Side-chain swaps in an antibody Fv against an anti-sigma factor

The target was an anti-sigma factor from Actinomycetes, possibly a single domain of it: MLATAAAAFAVGWLVRPTPPPPPLESVAVQVSDPDISATADVVPHTWGVEVKLSGSGFTAGEVYRVAVLEEDGDAAPAGAFLGTGPAELDCNLNSPVLRTDAEGFVVVDASGAVVLSSEF

The starting Fv (chains numbered sequentially, with H: marking heavy, L: light and no prefix the target): VH: QVQLVQSGAEVKKPGSSVKVSCKASGYNITLFKDSWVRQAPGQGLEYLGIIDVEYQFINYNEKFKGRVTITADKSTSTAYMELSSLRSEDTAVYYCARQRKKKYRGGHYFDVWGQGTMVTVSS VL: DVVMTQSPLSLPVTLGQPASISCRSSQSLVSNYGNNKLYWFQQRPGQSPRRLIYKASFRDSGVPDRFSGSGSGTDFTLKISRVEAEDVGVYYCMQNKGLEYTFGQGTKLEIK

All structures and outcomes here were predicted by a structural model and, though plausible, have not been checked by experiment.

The first mutant combined H:Gln56Pro with L:Leu99Phe and scored about level with the start. The backbone of H:Gln56 had hydrogen-bonded to Arg65, and L:Leu99 had rested against Leu69 and Val106. The mutant could not be placed reliably, so its contacts were unknown, and the start remained the working design.

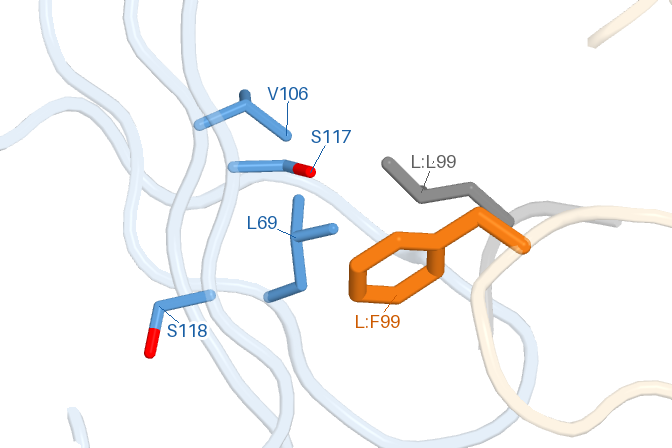
L:Leu99Phe near Leu69 and Val106, with the old side chain gray, the new one orange and target residues blue. Only one of the repeated predictions is pictured each time, with dashes for its possible hydrogen bonds; the description keeps to bonds found in a majority of the models.

H:Tyr109Leu with L:Leu99Asp was predicted to be damaging. Leucine lacks the hydroxyl that had let H:Tyr109 hydrogen-bond to Asp72, and aspartate would bring a charge to the nonpolar Leu69 and Val106. Either could have hurt, but there was no trustworthy pose to examine.

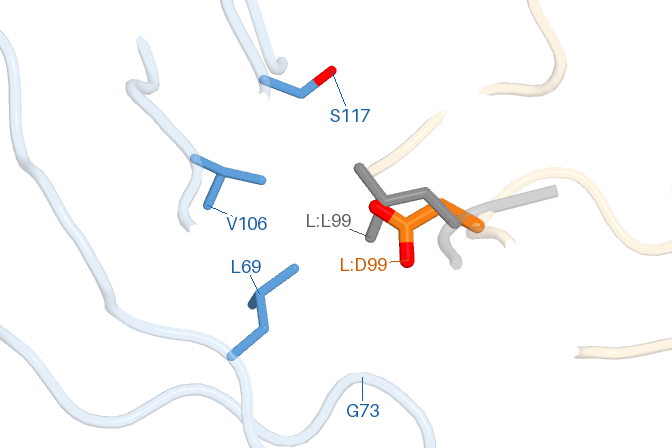
L:Leu99Asp laid onto the earlier design's pose, near Leu69 and Val106.

L:Tyr33Lys scored far above the start and became the working design. The tyrosine had hydrogen-bonded to the backbones of Glu71 and Asp101 and lain against both residues and Glu103. Lysine gave up those bonds but still touched Glu71 and Asp101, forming a salt bridge with the latter, while L:Asn35 also settled against Glu71. A positive charge probably suited this acidic cluster better than an aromatic ring.

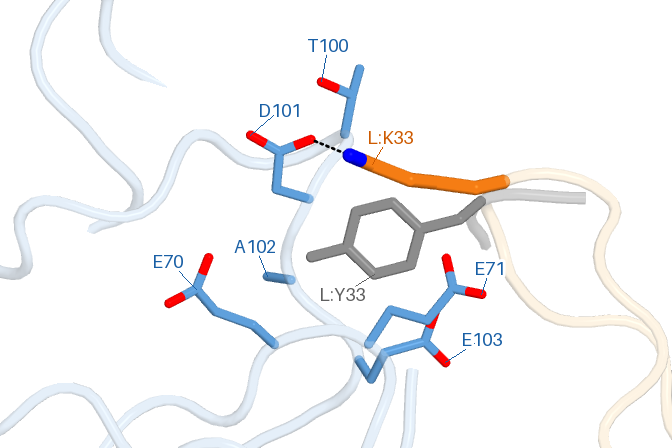
L:Tyr33Lys among Glu71, Asp101 and Glu103.

For H:Phe57Ser with H:His108Lys, the predicted effect was strongly negative. The phenylalanine had covered Arg65, Ala67, Ala75 and Val108, and the histidine had leaned on Asp72. No dependable pose emerged. A small, polar serine may have left that largely nonpolar patch uncovered, although the lysine could have shared the blame.

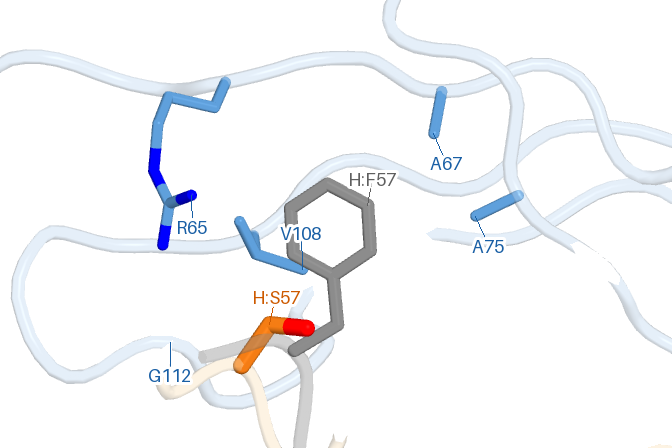
H:Phe57Ser laid onto the earlier design's pose, near Arg65, Ala67, Ala75 and Val108.

A mutant carrying H:Lys33Tyr and L:Ser31His was expected to be a much weaker binder than the working design. The lysine had hydrogen-bonded to the Gly73 backbone, and the serine to Glu71. Rings may have fitted poorly at these polar contacts, but the mutant's placement was too uncertain to tell.

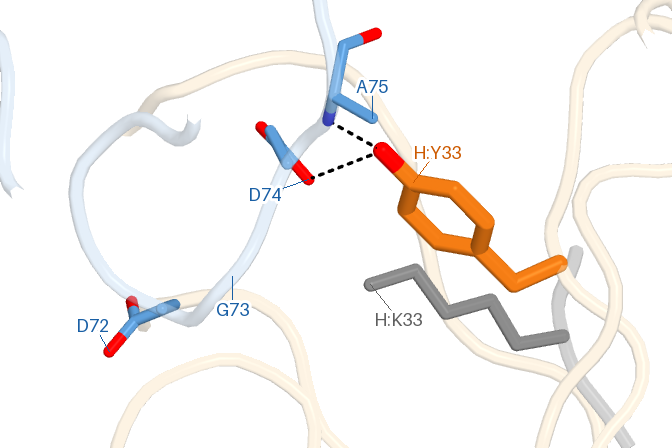
H:Lys33Tyr beside Asp72, Gly73 and Asp74.

H:Lys101Asn alone scored below the working design. The lysine had only grazed Asp74, and asparagine made no lasting contact. H:Tyr109 and L:Lys37 actually gained hydrogen bonds, so the contacts did not explain the decline. Losing a positive charge near an acidic surface was one possible cause.

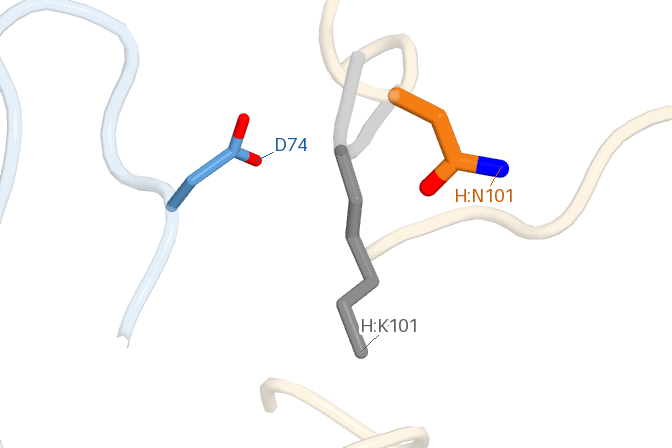
H:Lys101Asn near Asp74.

H:Tyr55Arg was predicted to be damaging. The backbone hydrogen bond to Arg65 survived, but the ring's contact with Pro77 disappeared. Elsewhere, L:Lys33 stopped packing against Asp101 and L:Lys37 lost its salt bridge to Asp72. The position seemed to prefer nonpolar contact, and a positive charge near Arg65 may have added a penalty.

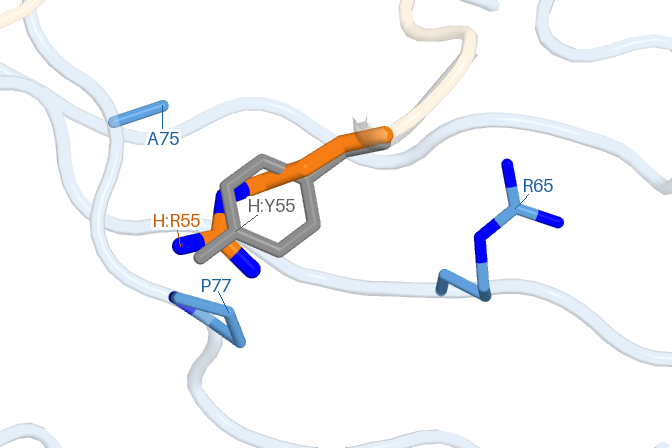
H:Tyr55Arg near Arg65, Ala75 and Pro77.

H:His108Ser with L:Tyr39Arg was predicted to be tolerated, without gain, and was not kept. Arginine turned a glancing contact with Asp72 into a salt bridge, while serine gave up the histidine's contact with that same residue. L:Asn35 also let go of Glu71, and L:Leu99 of Val106, so gains and losses may have cancelled.

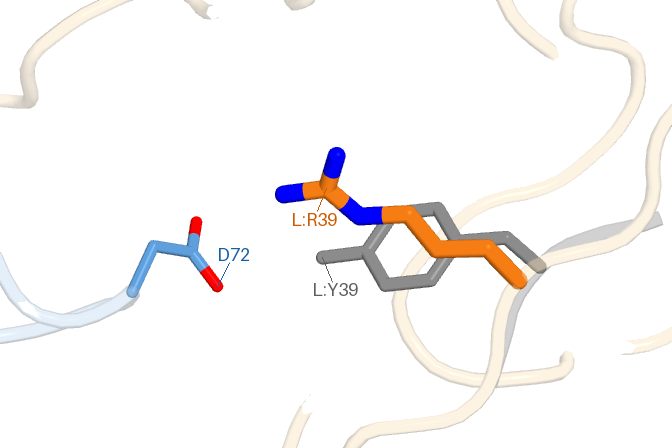
L:Tyr39Arg beside Asp72.

Pairing H:Tyr55Ile with L:Gly98His had a positive predicted effect, and both swaps were carried forward. Isoleucine kept the backbone bond to Arg65 and lay against Ala75 instead of Pro77. Where glycine had hardly reached Glu119, histidine pressed against it and formed a hydrogen bond. L:Asn96 also gained a hydrogen bond to Asp72, and L:Lys97 a salt bridge to Glu103. The richer polar network plausibly helped, though neither swap was tested alone.

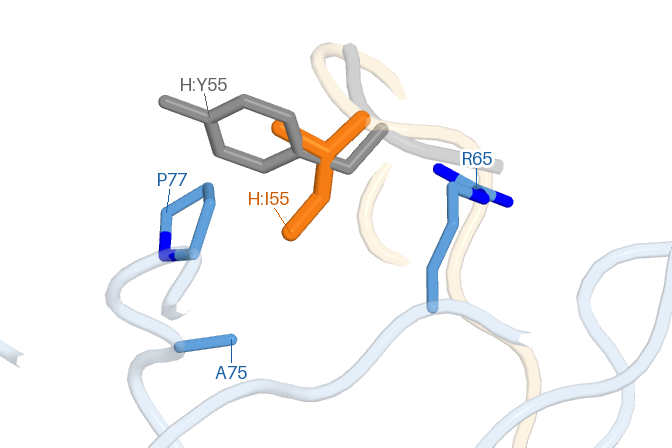
H:Tyr55Ile near Arg65, Ala75 and Pro77.

H:Arg105Pro with L:Lys97His scored below this new working design. Neither residue at H:105 held a steady contact, while histidine at L:97 traded the Glu103 salt bridge for a faint touch on Glu103 and Glu119. L:Asn32 also lost its bond to the Phe120 backbone. Reduced positive charge, or a loop constrained by proline, could have accounted for the result.

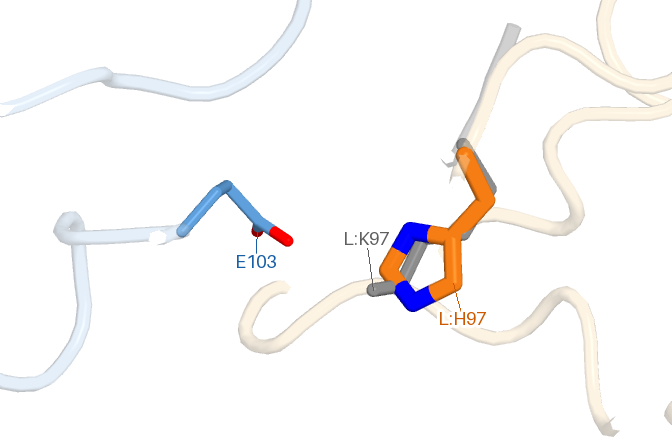
L:Lys97His beside Glu103.

Together, L:Asn32Tyr and L:Asn35Arg were predicted to be severely damaging. L:Asn32 had hydrogen-bonded to the backbones of Ala102 and Phe120, and L:Asn35 to Glu71. The model found no convincing pose, but the larger side chains may have crowded sites that suited compact amides.

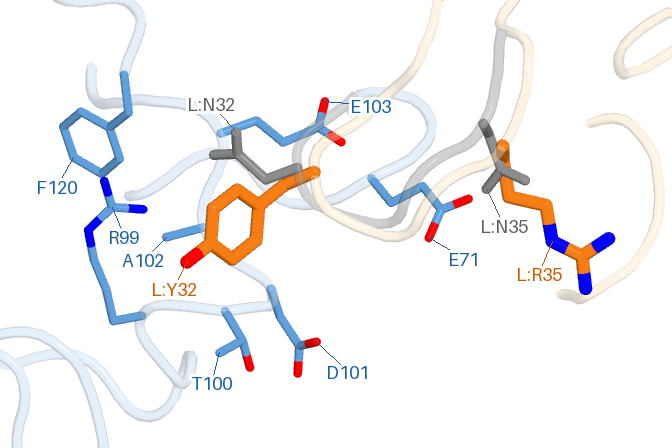
L:Asn32Tyr and L:Asn35Arg near Glu71, Ala102, Glu103 and Phe120.

The predicted effect of H:Asn59Ile with H:Arg100His was neutral, and the working design stood. Isoleucine rested on Val114 as asparagine had, and histidine, like arginine, merely brushed Asp74.

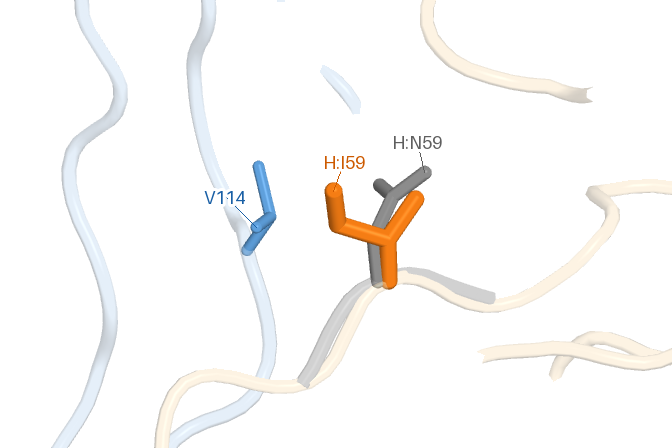
H:Asn59Ile beside Val114.

H:Gln56Asn with H:Phe57Ile was predicted to be advantageous, and both entered the working design. Asparagine retained the backbone bond to Arg65 and added a hydrogen bond to the Ser111 backbone, while H:Lys65 gained one to the Ser32 backbone. Isoleucine kept only Val108 from the ring's broad footprint. A smaller hydrophobic residue apparently sufficed in this pairing, although the two contributions could not be separated.

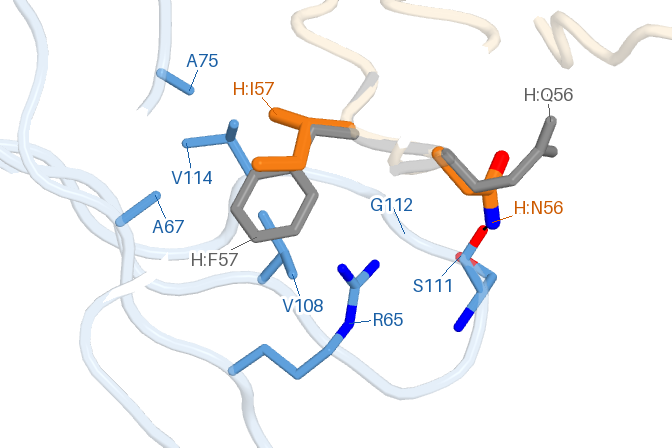
H:Phe57Ile and H:Gln56Asn near Arg65, Val108 and Ser111.

With H:Ile55Tyr and L:Lys37Met, the mutant was expected to be a stronger binder, and it became the working design. The restored tyrosine moved its contact from Ala75 back to Pro77. Methionine lay against Glu71 and Asp72, where lysine had formed salt bridges. L:Tyr101 gained a hydrogen bond to the Asp72 backbone, and L:Lys33 exchanged its Asp101 salt bridge for packing. Whichever swap was responsible, the result suggested that not every charge pair was essential.

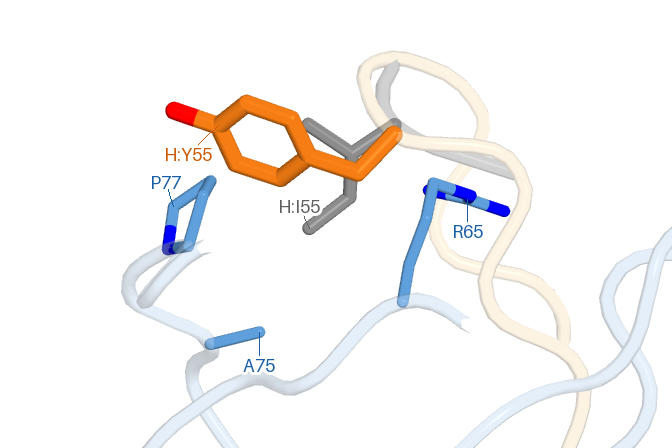
H:Ile55Tyr near Arg65, Ala75 and Pro77.

L:Asn32Arg with L:Asn96Lys scored about the same as the working design and was set aside. Arginine kept the Glu103 contacts but lost the bonds to Ala102 and Phe120, and sat close to the similarly charged Arg99. Lysine converted a hydrogen bond with Asp72 into a salt bridge, perhaps offsetting those costs.

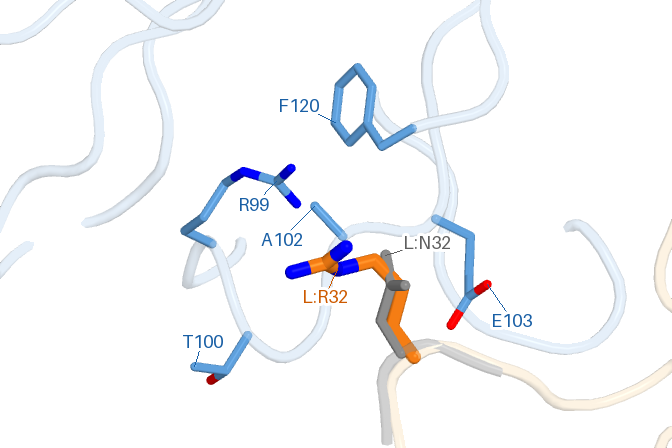
L:Asn32Arg near Arg99, Ala102, Glu103 and Phe120.

H:Tyr55Thr with H:Ile58Tyr scored far below the working design. Threonine kept the backbone bond to Arg65 but did not reach Pro77. Tyrosine at H:58 added contact with Ala113 and preserved the backbone pairing with Gly112, yet lost the pairing with Val114. H:Asn56 also lost its bond to Arg65. Together the swaps probably shifted this stretch of the heavy chain, a reminder that side chains can disturb bonds made by the backbone.

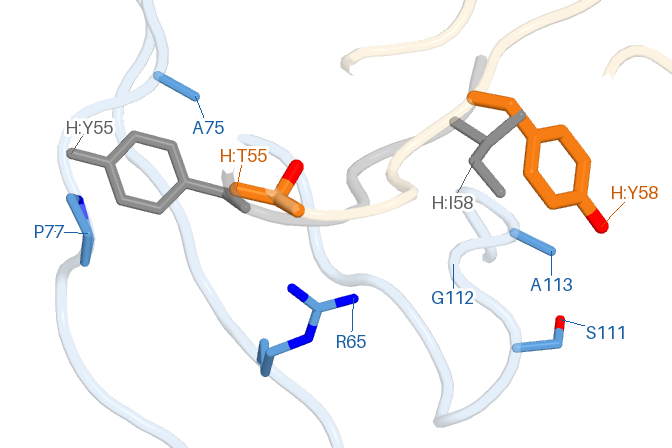
H:Ile58Tyr and H:Tyr55Thr near Arg65, Pro77, Gly112 and Ala113.

H:Asn59Thr was predicted to be tolerated but no better, and was not adopted. Both residues only skimmed Val114, consistent with a position that contributed little.

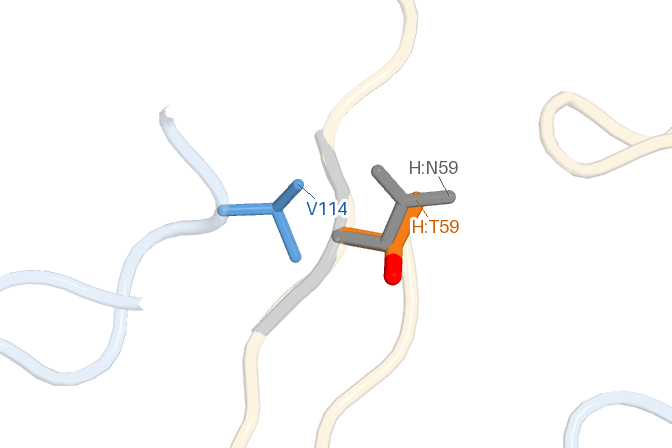
H:Asn59Thr beside Val114.

The best design overall carried H:Gln56Asn, H:Phe57Ile, L:Tyr33Lys, L:Lys37Met and L:Gly98His, with H:55 back at tyrosine. It scored far above the start, and its interface was modelled with confidence.

Its sequence: VH: QVQLVQSGAEVKKPGSSVKVSCKASGYNITLFKDSWVRQAPGQGLEYLGIIDVEYNIINYNEKFKGRVTITADKSTSTAYMELSSLRSEDTAVYYCARQRKKKYRGGHYFDVWGQGTMVTVSS VL: DVVMTQSPLSLPVTLGQPASISCRSSQSLVSNKGNNMLYWFQQRPGQSPRRLIYKASFRDSGVPDRFSGSGSGTDFTLKISRVEAEDVGVYYCMQNKHLEYTFGQGTKLEIK

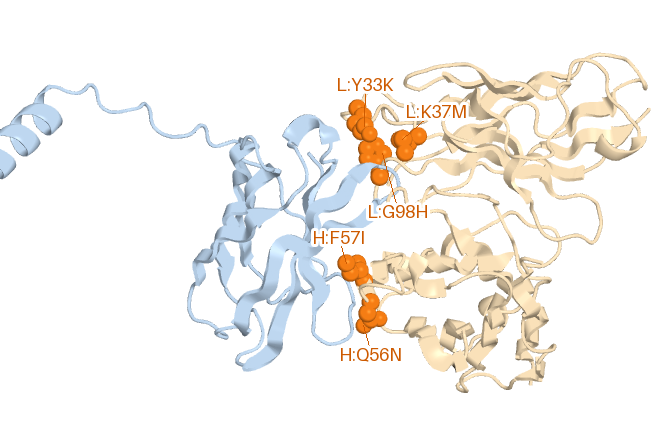
The whole final complex, with the target pale blue, the binder pale orange and side chains that differ from the start as orange spheres.

Across the acidic surface of Glu70, Glu71, Asp72, Asp74, Asp101, Glu103 and Glu119, the predictions favored positive charges and hydrogen-bond donors. Lysine at L:33 had the clearest support. In the best design, H:Lys33, H:Lys102, L:Lys55 and L:Lys97 supplied salt bridges, while L:Ser31, L:Asn32, L:Asn35, L:Asn96 and L:His98 supplied hydrogen bonds. More charge was not automatically better, and uncharged methionine served at L:37.

Around Arg65, Pro77 and Val108, the predictions favored tyrosine or isoleucine at H:55, asparagine at H:56 alongside a hydrophobic H:57, and isoleucine at H:58 with its backbone paired to Gly112 and Val114. H:59 was permissive. They argued against arginine at H:55 and against replacing H:Lys101 with asparagine. Less certainly, because the swaps came in pairs, they disfavored small polar residues at H:55 or H:57, aspartate at L:99, loss of L:Lys97 or H:Tyr109, and rings at H:33, H:58, L:31 or L:32.